# Nanobody design against a bacterial ribosome hibernation promoting factor

The nanobody covers a largely helical surface of ribosome hibernation promoting factor from Gammaproteobacteria, where two helices and their adjoining loops present a mix of acidic, small polar and aromatic side chains.

Target sequence: MQLNVSGHHVEVTESMRDYVGAKVDKIARHFDIVSDVQCILTVEKLRHKAEATAKVNGGTIHCEHTEEDMYAAIDGLVDKLERRVRKYKEKQVDHHARDNQKTRFA

Starting nanobody: QVQLQESGGGLVQAGGSLRLSCAASGNTFSIFYMGWYRQAPGKEREFVAGIARSRTSYADSVKGRFTISRDNAKNTVYLQMNSLKPEDTAVYYCAADDGRLAKEYWGQGTQVTVSS

A model of the two together, with the target as the first chain:
């Protein structure tokens, strides 16, 4: 898995890079379907946005979160990313089960 | 302006434990992140553990052995280091980051030496 963290209108501190890096790496190792993650941290006035684009098996996942400080923004981003990666992996498994037998019609 | 003061370093035998403390003083209202870093002789400084509010992160090399915690009333972060190894020998630095201004603050470091 490869991770890139860049800033837009903000100088990414060592602490910010390490904070987002540790959390995203945990997601990528836990779910093993994540191969490449690009994170962009943006500051516009009082808005702090953390966004990520993750390459997964057969697709990409985009997440972003905005807060009044960058660490809160990173926390929100990571929560969203983990949830969406989990759902993507679960849907991938369910898709294979559905192809083998037609089940799970609501 | 924020000042950081580390304490708790020292000499310990392998398998032993130490607890590091880092007290923050000054204008700490906007400090959302505090963390521990270490630098061994001849190596670059590396991340050890971080805490933002109640959320924690750890380097793989210390997971399960080290615990970071924070006492907001005392503006103090702690690093409990258990099952210490000679490889943990380093100067340990406390860092704080103002998440609104991207402003980092660093302590002067405390030496941890783990003898075999």
């Amino acid at each position: 898995m490869q991770l890139n963290v860049s800033g837009h209108h903000v100088e990414v501190t060592e602490s910010m890079r390490d904070y987002v890096g540790a959390k995203v790496d945990k997601i990528a190792r836990h779910f093993d379907i994540v191969s490449d993650v690009q994170c962009i941290l943006t500051v516009e006035k009082l808005r702090h946005k953390a966004e990520a684009t993750a390459k997964v098996n057969g697709g990409t996942i985009h997440c972003e979160h905005t807060e009044e400080d960058m660490y809160a923004a990173i926390d929100g981003l990571v929560d969203k990313l983990e949830r969406r990666v989990r759902k993507y992996k679960e849907k991938q498994v369910d898709h294979h089960a559905r192809d083998n037998q037609k089940t799970r019609f609501a | 302006q924020v000042q950081l003061q580390e304490s708790g370093g020292g000499l310990v035998q392998a398998g032993g434990s130490l607890r590091l403390s880092c007290a923050a003083s000054g204008n700490t209202f906007s400090i959302f992140y505090m963390g521990w870093y270490r630098q061994a002789p001849g190596k670059e400084r590396e991340f050890v553990a971080g805490i933002a509010r109640s959320r924690t992160s750890y380097a793989d090399s210390v997971k399960g052995r080290f615990t970071i915690s924070r006492d907001n009333a005392k503006n103090t972060v702690y690093l409990q280091m258990n099952s210490l190894k000679p490889e943990d020998t380093a100067v340990y630095y406390c860092a704080a980051d103002d998440g609104r201004l991207a402003k980092e603050y660093w302590g002067q470091g405390t030496q941890v030496t783990v003898s075999s």

All structures and binding outcomes here come from computer modelling, and none is measured. Residues are numbered sequentially along each chain, without an antibody numbering scheme. Every substitution is made in the binder, on the current lead, which at first is the starting nanobody.

Step 1. Leucine goes in place of Asp97, a CDR3 residue that hydrogen-bonds to target Thr13 and Tyr71 and rests against Ser15. Predicted affinity is far lower, and the model cannot place the binder reliably. Leucine probably leaves these hydroxyl groups without a polar partner.

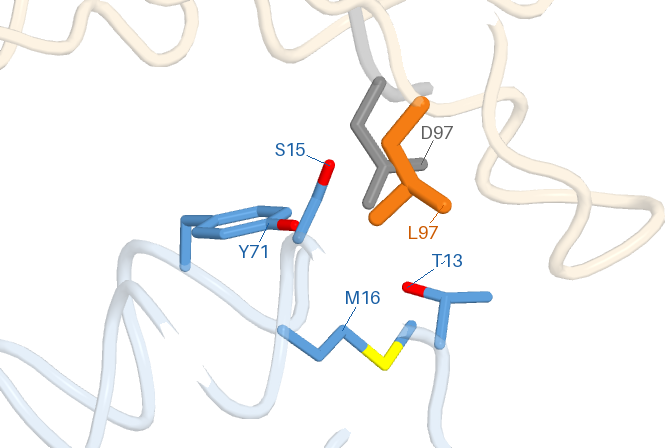
Leucine in place of Asp97 near target Thr13, Ser15 and Tyr71, with the old side chain gray, the new one orange and target residues blue. Only one of the repeated predictions is pictured each time, with dashes for its possible hydrogen bonds; the text follows the consensus of the predictions, so the two can differ.

Step 2. Isoleucine goes in place of Gly99 in CDR3, whose backbone hydrogen-bonds to the backbone of target Met70. The variant is a poorer predicted binder, with no dependable binding geometry. Such a close approach of main chains may leave little room for a branched side chain.

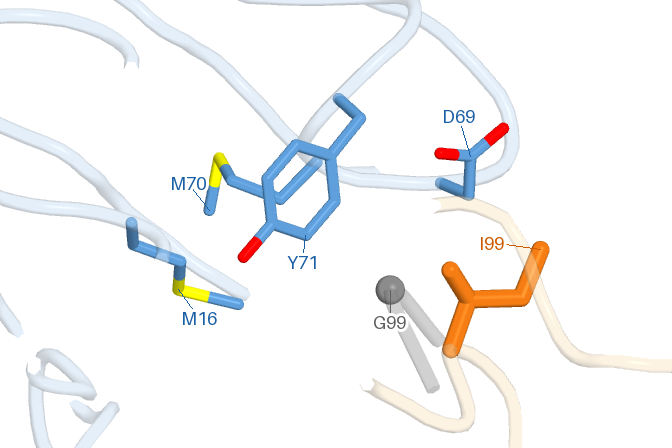
Isoleucine in place of Gly99, overlaid on the earlier pose near target Met16, Met70 and Tyr71.

Step 3. Valine goes in place of Tyr33 in CDR1, and aspartate in place of Glu104 in CDR3. The tyrosine lies against target Ser15, Tyr19 and Tyr71, while the glutamate touches Thr13 and Glu14 and hydrogen-bonds to Ser15. The pair scores far below the current lead, and its position on the target is uncertain. Losing the aromatic ring is a plausible cause, but the two effects cannot be separated.

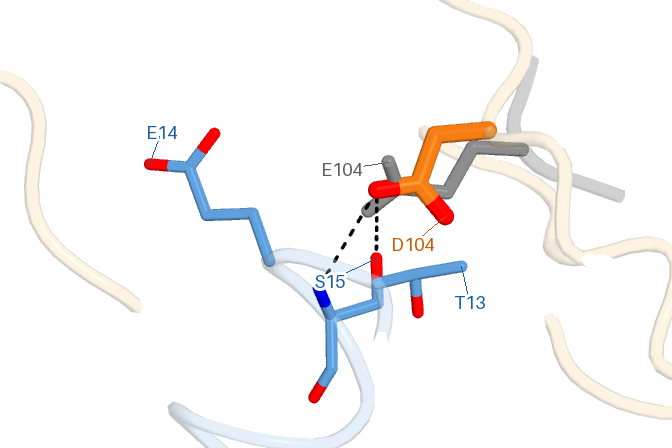
Aspartate in place of Glu104 near target Thr13, Glu14 and Ser15.

Step 4. Serine goes in place of Phe32 in CDR1, which rests on target Asp69, and tyrosine in place of Ala102 in CDR3, which only grazes target Val10, Glu11, Thr13 and Met16. Predicted affinity is far higher, and this becomes the current lead. Ser32 hydrogen-bonds to Asp69. Tyr102 settles among target Val10, Met16, Val43, His48 and Met70 and hydrogen-bonds to His48, while binder Arg55 loses its bond to the backbone of target Asp75. Filling a mostly hydrophobic pocket and giving a carboxylate a polar neighbor could both help, so the credit belongs to the pair.

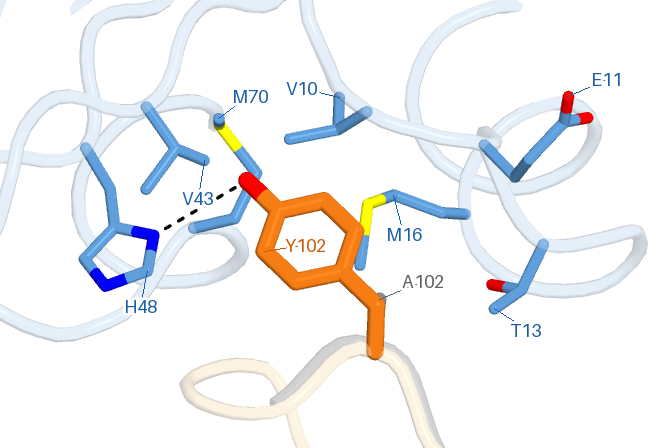
Tyrosine in place of Ala102 among target Val10, Met16, Val43, His48 and Met70.

Step 5. Asparagine goes in place of Asp97, the hydrogen-bond partner of target Thr13 and Tyr71. The variant scores below the current lead. Asn97 bonds to Thr13 and Ser15 but no longer to Tyr71, although it still touches that residue. Together with the leucine result, this suggests that the site prefers a carboxylate, which can accept hydrogen bonds through both oxygens.

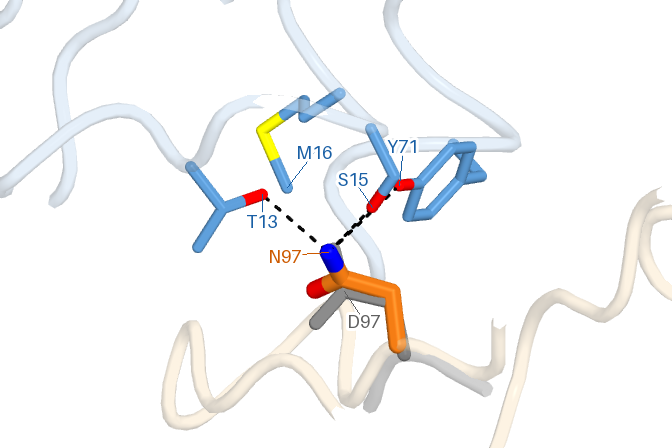
Asparagine in place of Asp97 near target Thr13, Ser15 and Tyr71.

Step 6. Tyrosine goes in place of Arg53 in CDR2, which forms a salt bridge with target Asp69 in the starting design but has no stable contact in the current lead. Predicted affinity is essentially unchanged, and arginine stays. Tyr53 hydrogen-bonds to Asp69 and lies against target Tyr71 and Ala72, but these added contacts bring no evident gain.

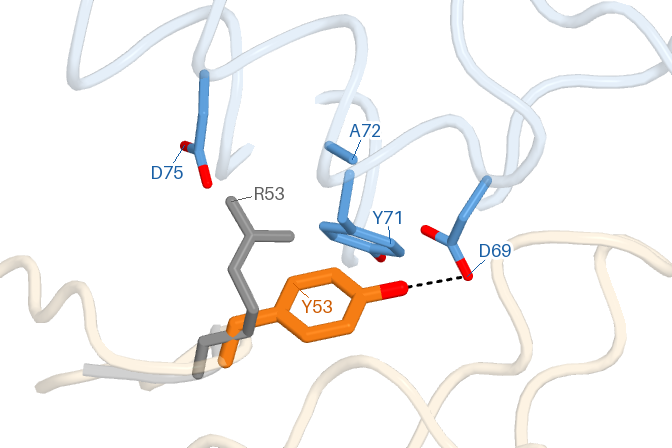
Tyrosine in place of Arg53 near target Asp69, Tyr71 and Ala72.

Step 7. Phenylalanine goes in place of Tyr102, which fills the pocket and bonds to target His48, and valine in place of Glu104, which bonds to target Ser15 while lying near the like charge of Glu14. The result is a poorer predicted binder. Phe102 stays in the pocket without the His48 bond, and Val104 touches only target Thr13. Either loss of hydrogen bonding could be responsible.

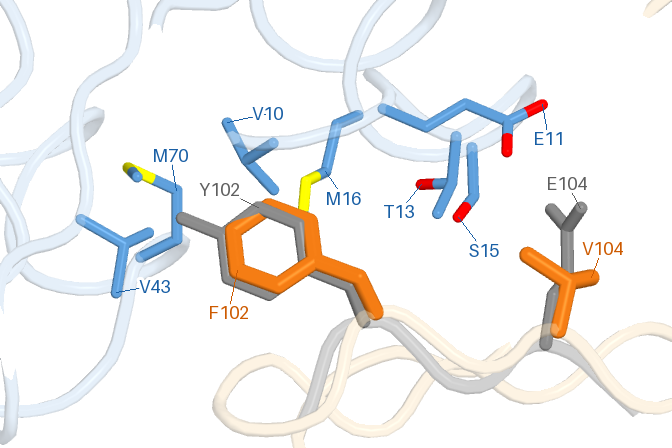
Phenylalanine in place of Tyr102 and valine in place of Glu104 near target Val10, Thr13, Ser15, Met16 and Met70.

Step 8. Methionine goes in place of Gly99, the backbone partner of target Met70. Predicted affinity is far lower. Met99 touches target Met16, Met70 and Tyr71, but the backbone hydrogen bond is gone. Binder Arg100 also loses its hold on target Glu68 and Asp69, and Tyr102 its contact with Met16. As with isoleucine, the likely problem is a side chain that crowds the loop out of position.

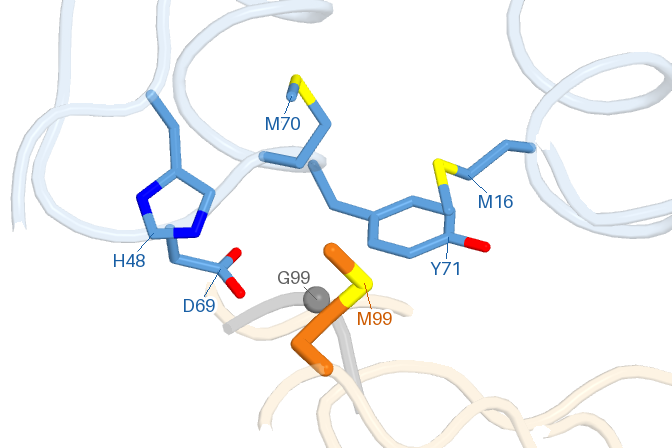
Methionine in place of Gly99 near target Met16, Met70 and Tyr71.

Step 9. Valine goes in place of Asp97, which bonds to target Thr13 and Tyr71, and alanine in place of Tyr102, which occupies the pocket beside target His48. The variant scores far below the current lead and has no trustworthy modelled pose. It gives up both a polar anchor and the pocket-filling ring, and the share of each is unknown.

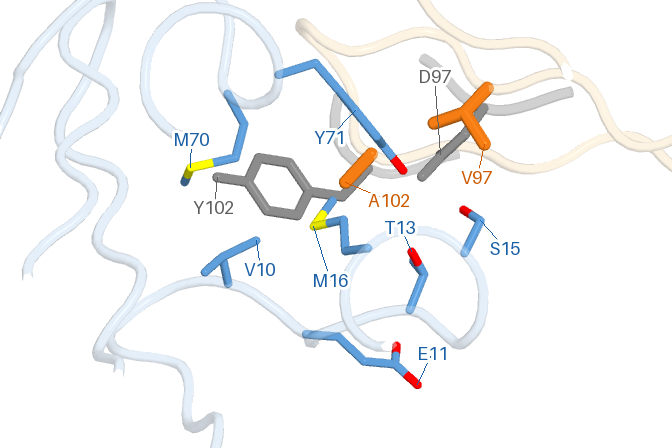
Valine in place of Asp97 and alanine in place of Tyr102 near target Val10, Thr13, Met16, Met70 and Tyr71.

Step 10. Aspartate goes in place of Gly99, against the backbone of target Met70, and asparagine in place of Tyr102, in the neighboring pocket. This is a far poorer predicted binder, which the model cannot position with confidence. Aspartate would add bulk and negative charge near target Glu68 and Asp69, and asparagine is small and polar for the pocket, so either may contribute.

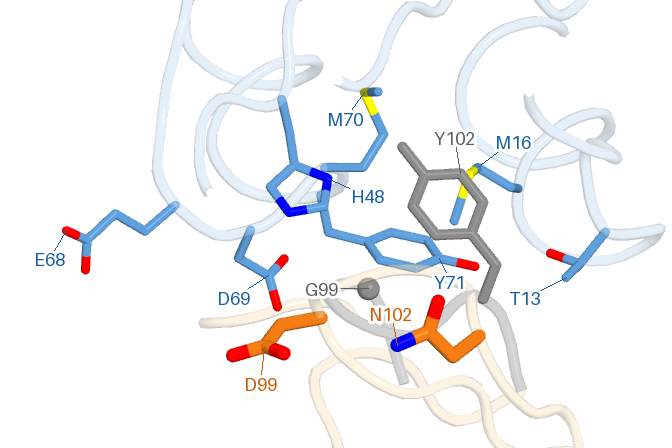
Aspartate in place of Gly99 and asparagine in place of Tyr102, overlaid on the earlier pose near target Met16, His48, Glu68, Asp69 and Met70.

Step 11. Phenylalanine alone goes in place of Tyr102, the pocket residue bonded to target His48. Predicted affinity is lower. The ring still meets target Val10, Met16, Val43 and Met70, and now Val12, but it loses His48, which bonds to the backbone of binder Arg100 instead. Since only the hydroxyl is removed, its hydrogen bond appears to add something beyond hydrophobic packing.

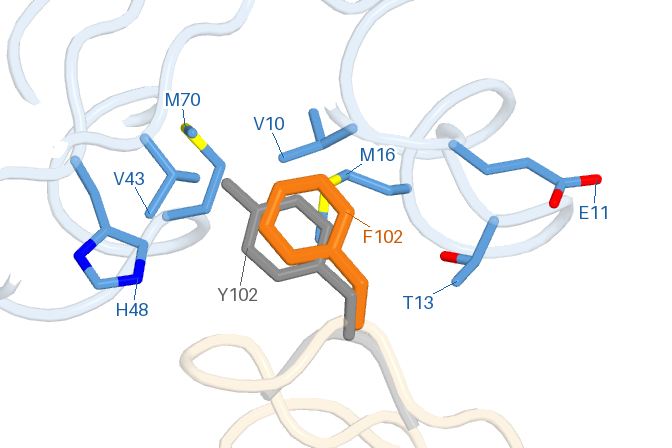
Phenylalanine in place of Tyr102 among target Val10, Met16, Val43, His48 and Met70.

Step 12. Phenylalanine goes in place of Tyr33, whose ring lies against target Ser15, Tyr19 and Tyr71. The variant scores above the current lead and replaces it. Phe33 keeps the same neighbors. Binder Tyr37 now touches target Glu14 and bonds to its backbone, and binder Ser57 reaches target Tyr19. The old hydroxyl has no hydrogen-bond partner on the target, so removing it may let the surfaces fit more closely.

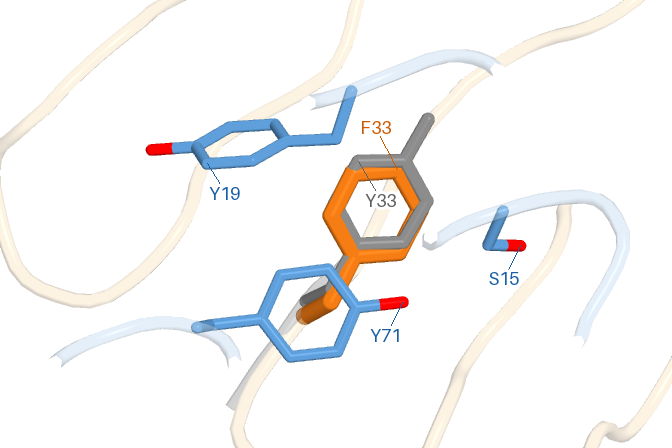
Phenylalanine in place of Tyr33 near target Ser15, Tyr19 and Tyr71.

Step 13. With Phe33 now present, phenylalanine again goes in place of Tyr102, which still bonds to target His48. It is a poorer predicted binder. Phe102 keeps its hydrophobic neighbors and loses His48, as in step 11, so the preference for the hydroxyl holds in both backgrounds.

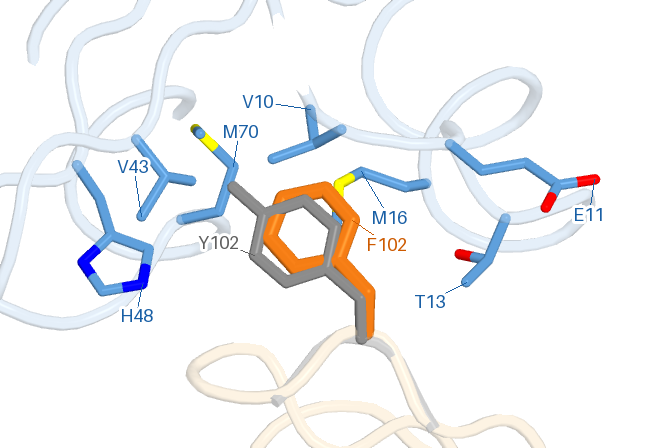
Phenylalanine in place of Tyr102 near target Val10, Met16, His48 and Met70.

Step 14. Lysine goes in place of Ser57 in CDR2, which touches target Tyr19, and phenylalanine in place of Glu104, which bonds to target Ser15 and the backbone of Glu14. Predicted affinity is far lower, and no reliable pose emerges. Lysine could be repelled by nearby target Lys23, or phenylalanine could be too bulky at the start of the helix; the paired change cannot distinguish these.

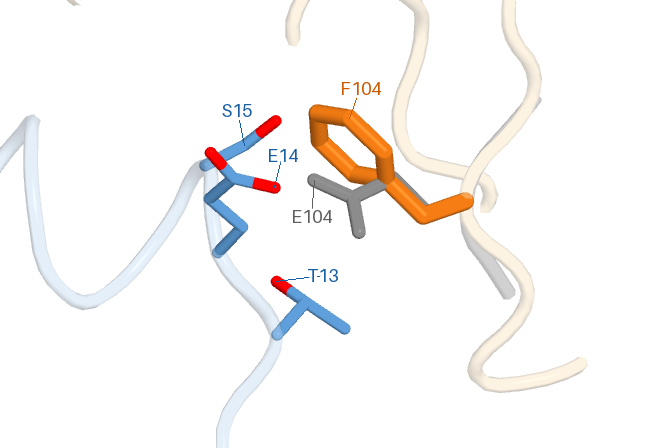
Phenylalanine in place of Glu104, overlaid on the earlier pose near target Thr13, Glu14 and Ser15.

Step 15. Lysine goes in place of Arg100 in CDR3, which lies against target Glu68 and Asp69. The variant scores level with the current lead, and arginine is kept. Lys100 touches the same residues, suggesting that either long, positive side chain suits this acidic loop.

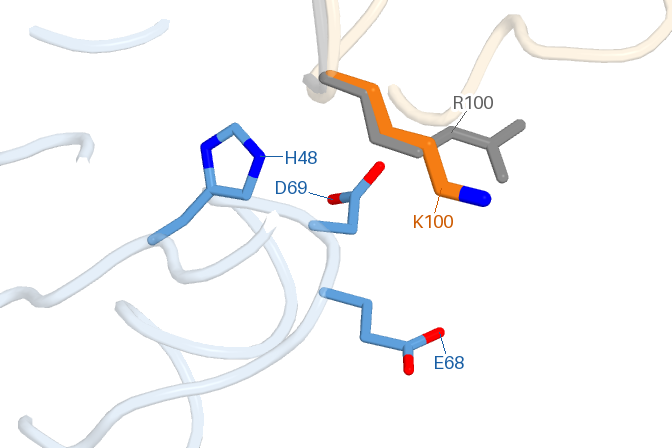
Lysine in place of Arg100 near target His48, Glu68 and Asp69.

Step 16. Glycine goes in place of Ala95 in CDR3, which just brushes target Ser15. Predicted affinity is lower. Gly95 has no stable target contact, and binder Tyr37 loses its bond to the backbone of target Glu14, although binder Arg55 gains a salt bridge with target Asp75. The direct contacts explain little; the methyl group may help support the base of the loop.

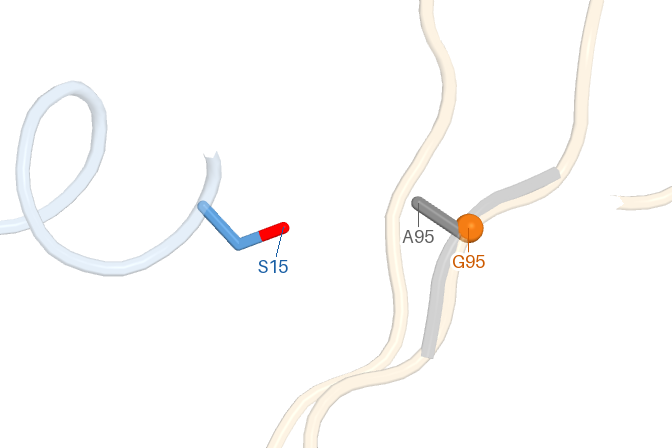
Glycine in place of Ala95 near target Ser15.

Step 17. Alanine goes in place of Ser57, which rests on target Tyr19. This is a better predicted binder and becomes the current lead. Ala57 touches both Tyr19 and target Lys23, though binder Arg55 now lies near that lysine's like charge. A methyl group probably suits the aromatic ring and the lysine's hydrocarbon stem better than a hydroxyl does.

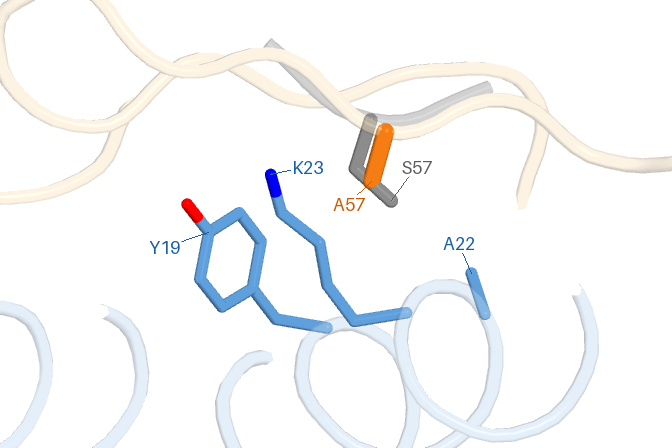
Alanine in place of Ser57 near target Tyr19, Ala22 and Lys23.

Step 18. Threonine goes in place of Glu104, which bonds to target Ser15 and the Glu14 backbone while sitting near the Glu14 carboxylate. Predicted affinity is about the same, and glutamate stays. Thr104 only skims target Thr13 and Ser15, binder Asp97 picks up a bond to Ser15, and Tyr102 loses contact with target Val43. Relief of charge repulsion may offset the lost bonds, so the earlier paired losses do not show that glutamate is required.

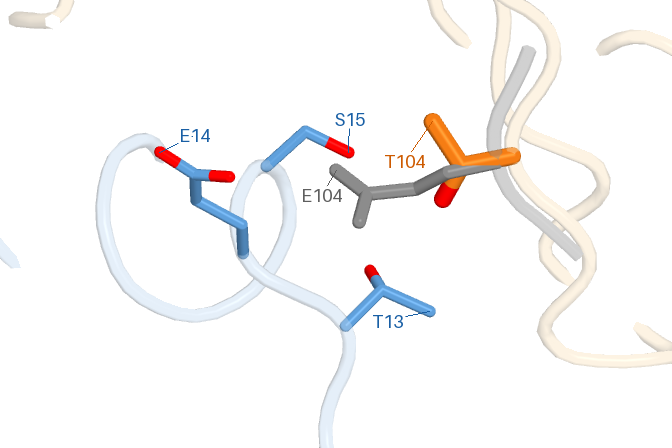
Threonine in place of Glu104 near target Thr13, Glu14 and Ser15.

The best design overall comes from step 17 and carries Ser32, Phe33, Ala57 and Tyr102. Its predicted affinity is far higher than that of the starting nanobody, and its interface is modelled with confidence.

Final nanobody: QVQLQESGGGLVQAGGSLRLSCAASGNTFSISFMGWYRQAPGKEREFVAGIARSRTAYADSVKGRFTISRDNAKNTVYLQMNSLKPEDTAVYYCAADDGRLYKEYWGQGTQVTVSS

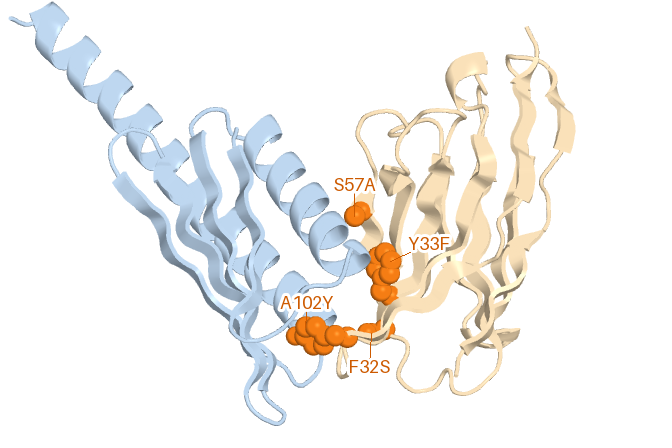
The whole final complex, with the target pale blue, the binder pale orange and the side chains that differ from the start as orange spheres.

Against this target, the predictions favor a CDR3 with Asp97 bonding to target Thr13 and Tyr71, Gly99 allowing backbone pairing with target Met70, and Tyr102 filling the hydrophobic pocket while bonding to target His48. Along the helix bearing target Tyr19, they favor nonpolar surfaces: a phenylalanine ring at binder position 33 and a small alanine at 57. Ser32 offers target Asp69 a hydrogen bond, although its separate contribution is untested.

The binder has more latitude at position 53 (arginine or tyrosine), 100 (arginine or lysine) and 104 (glutamate or threonine). The predictions argue against adding a side chain at 99, replacing the carboxylate at 97, removing the hydroxyl at 102 or trimming Ala95 to glycine.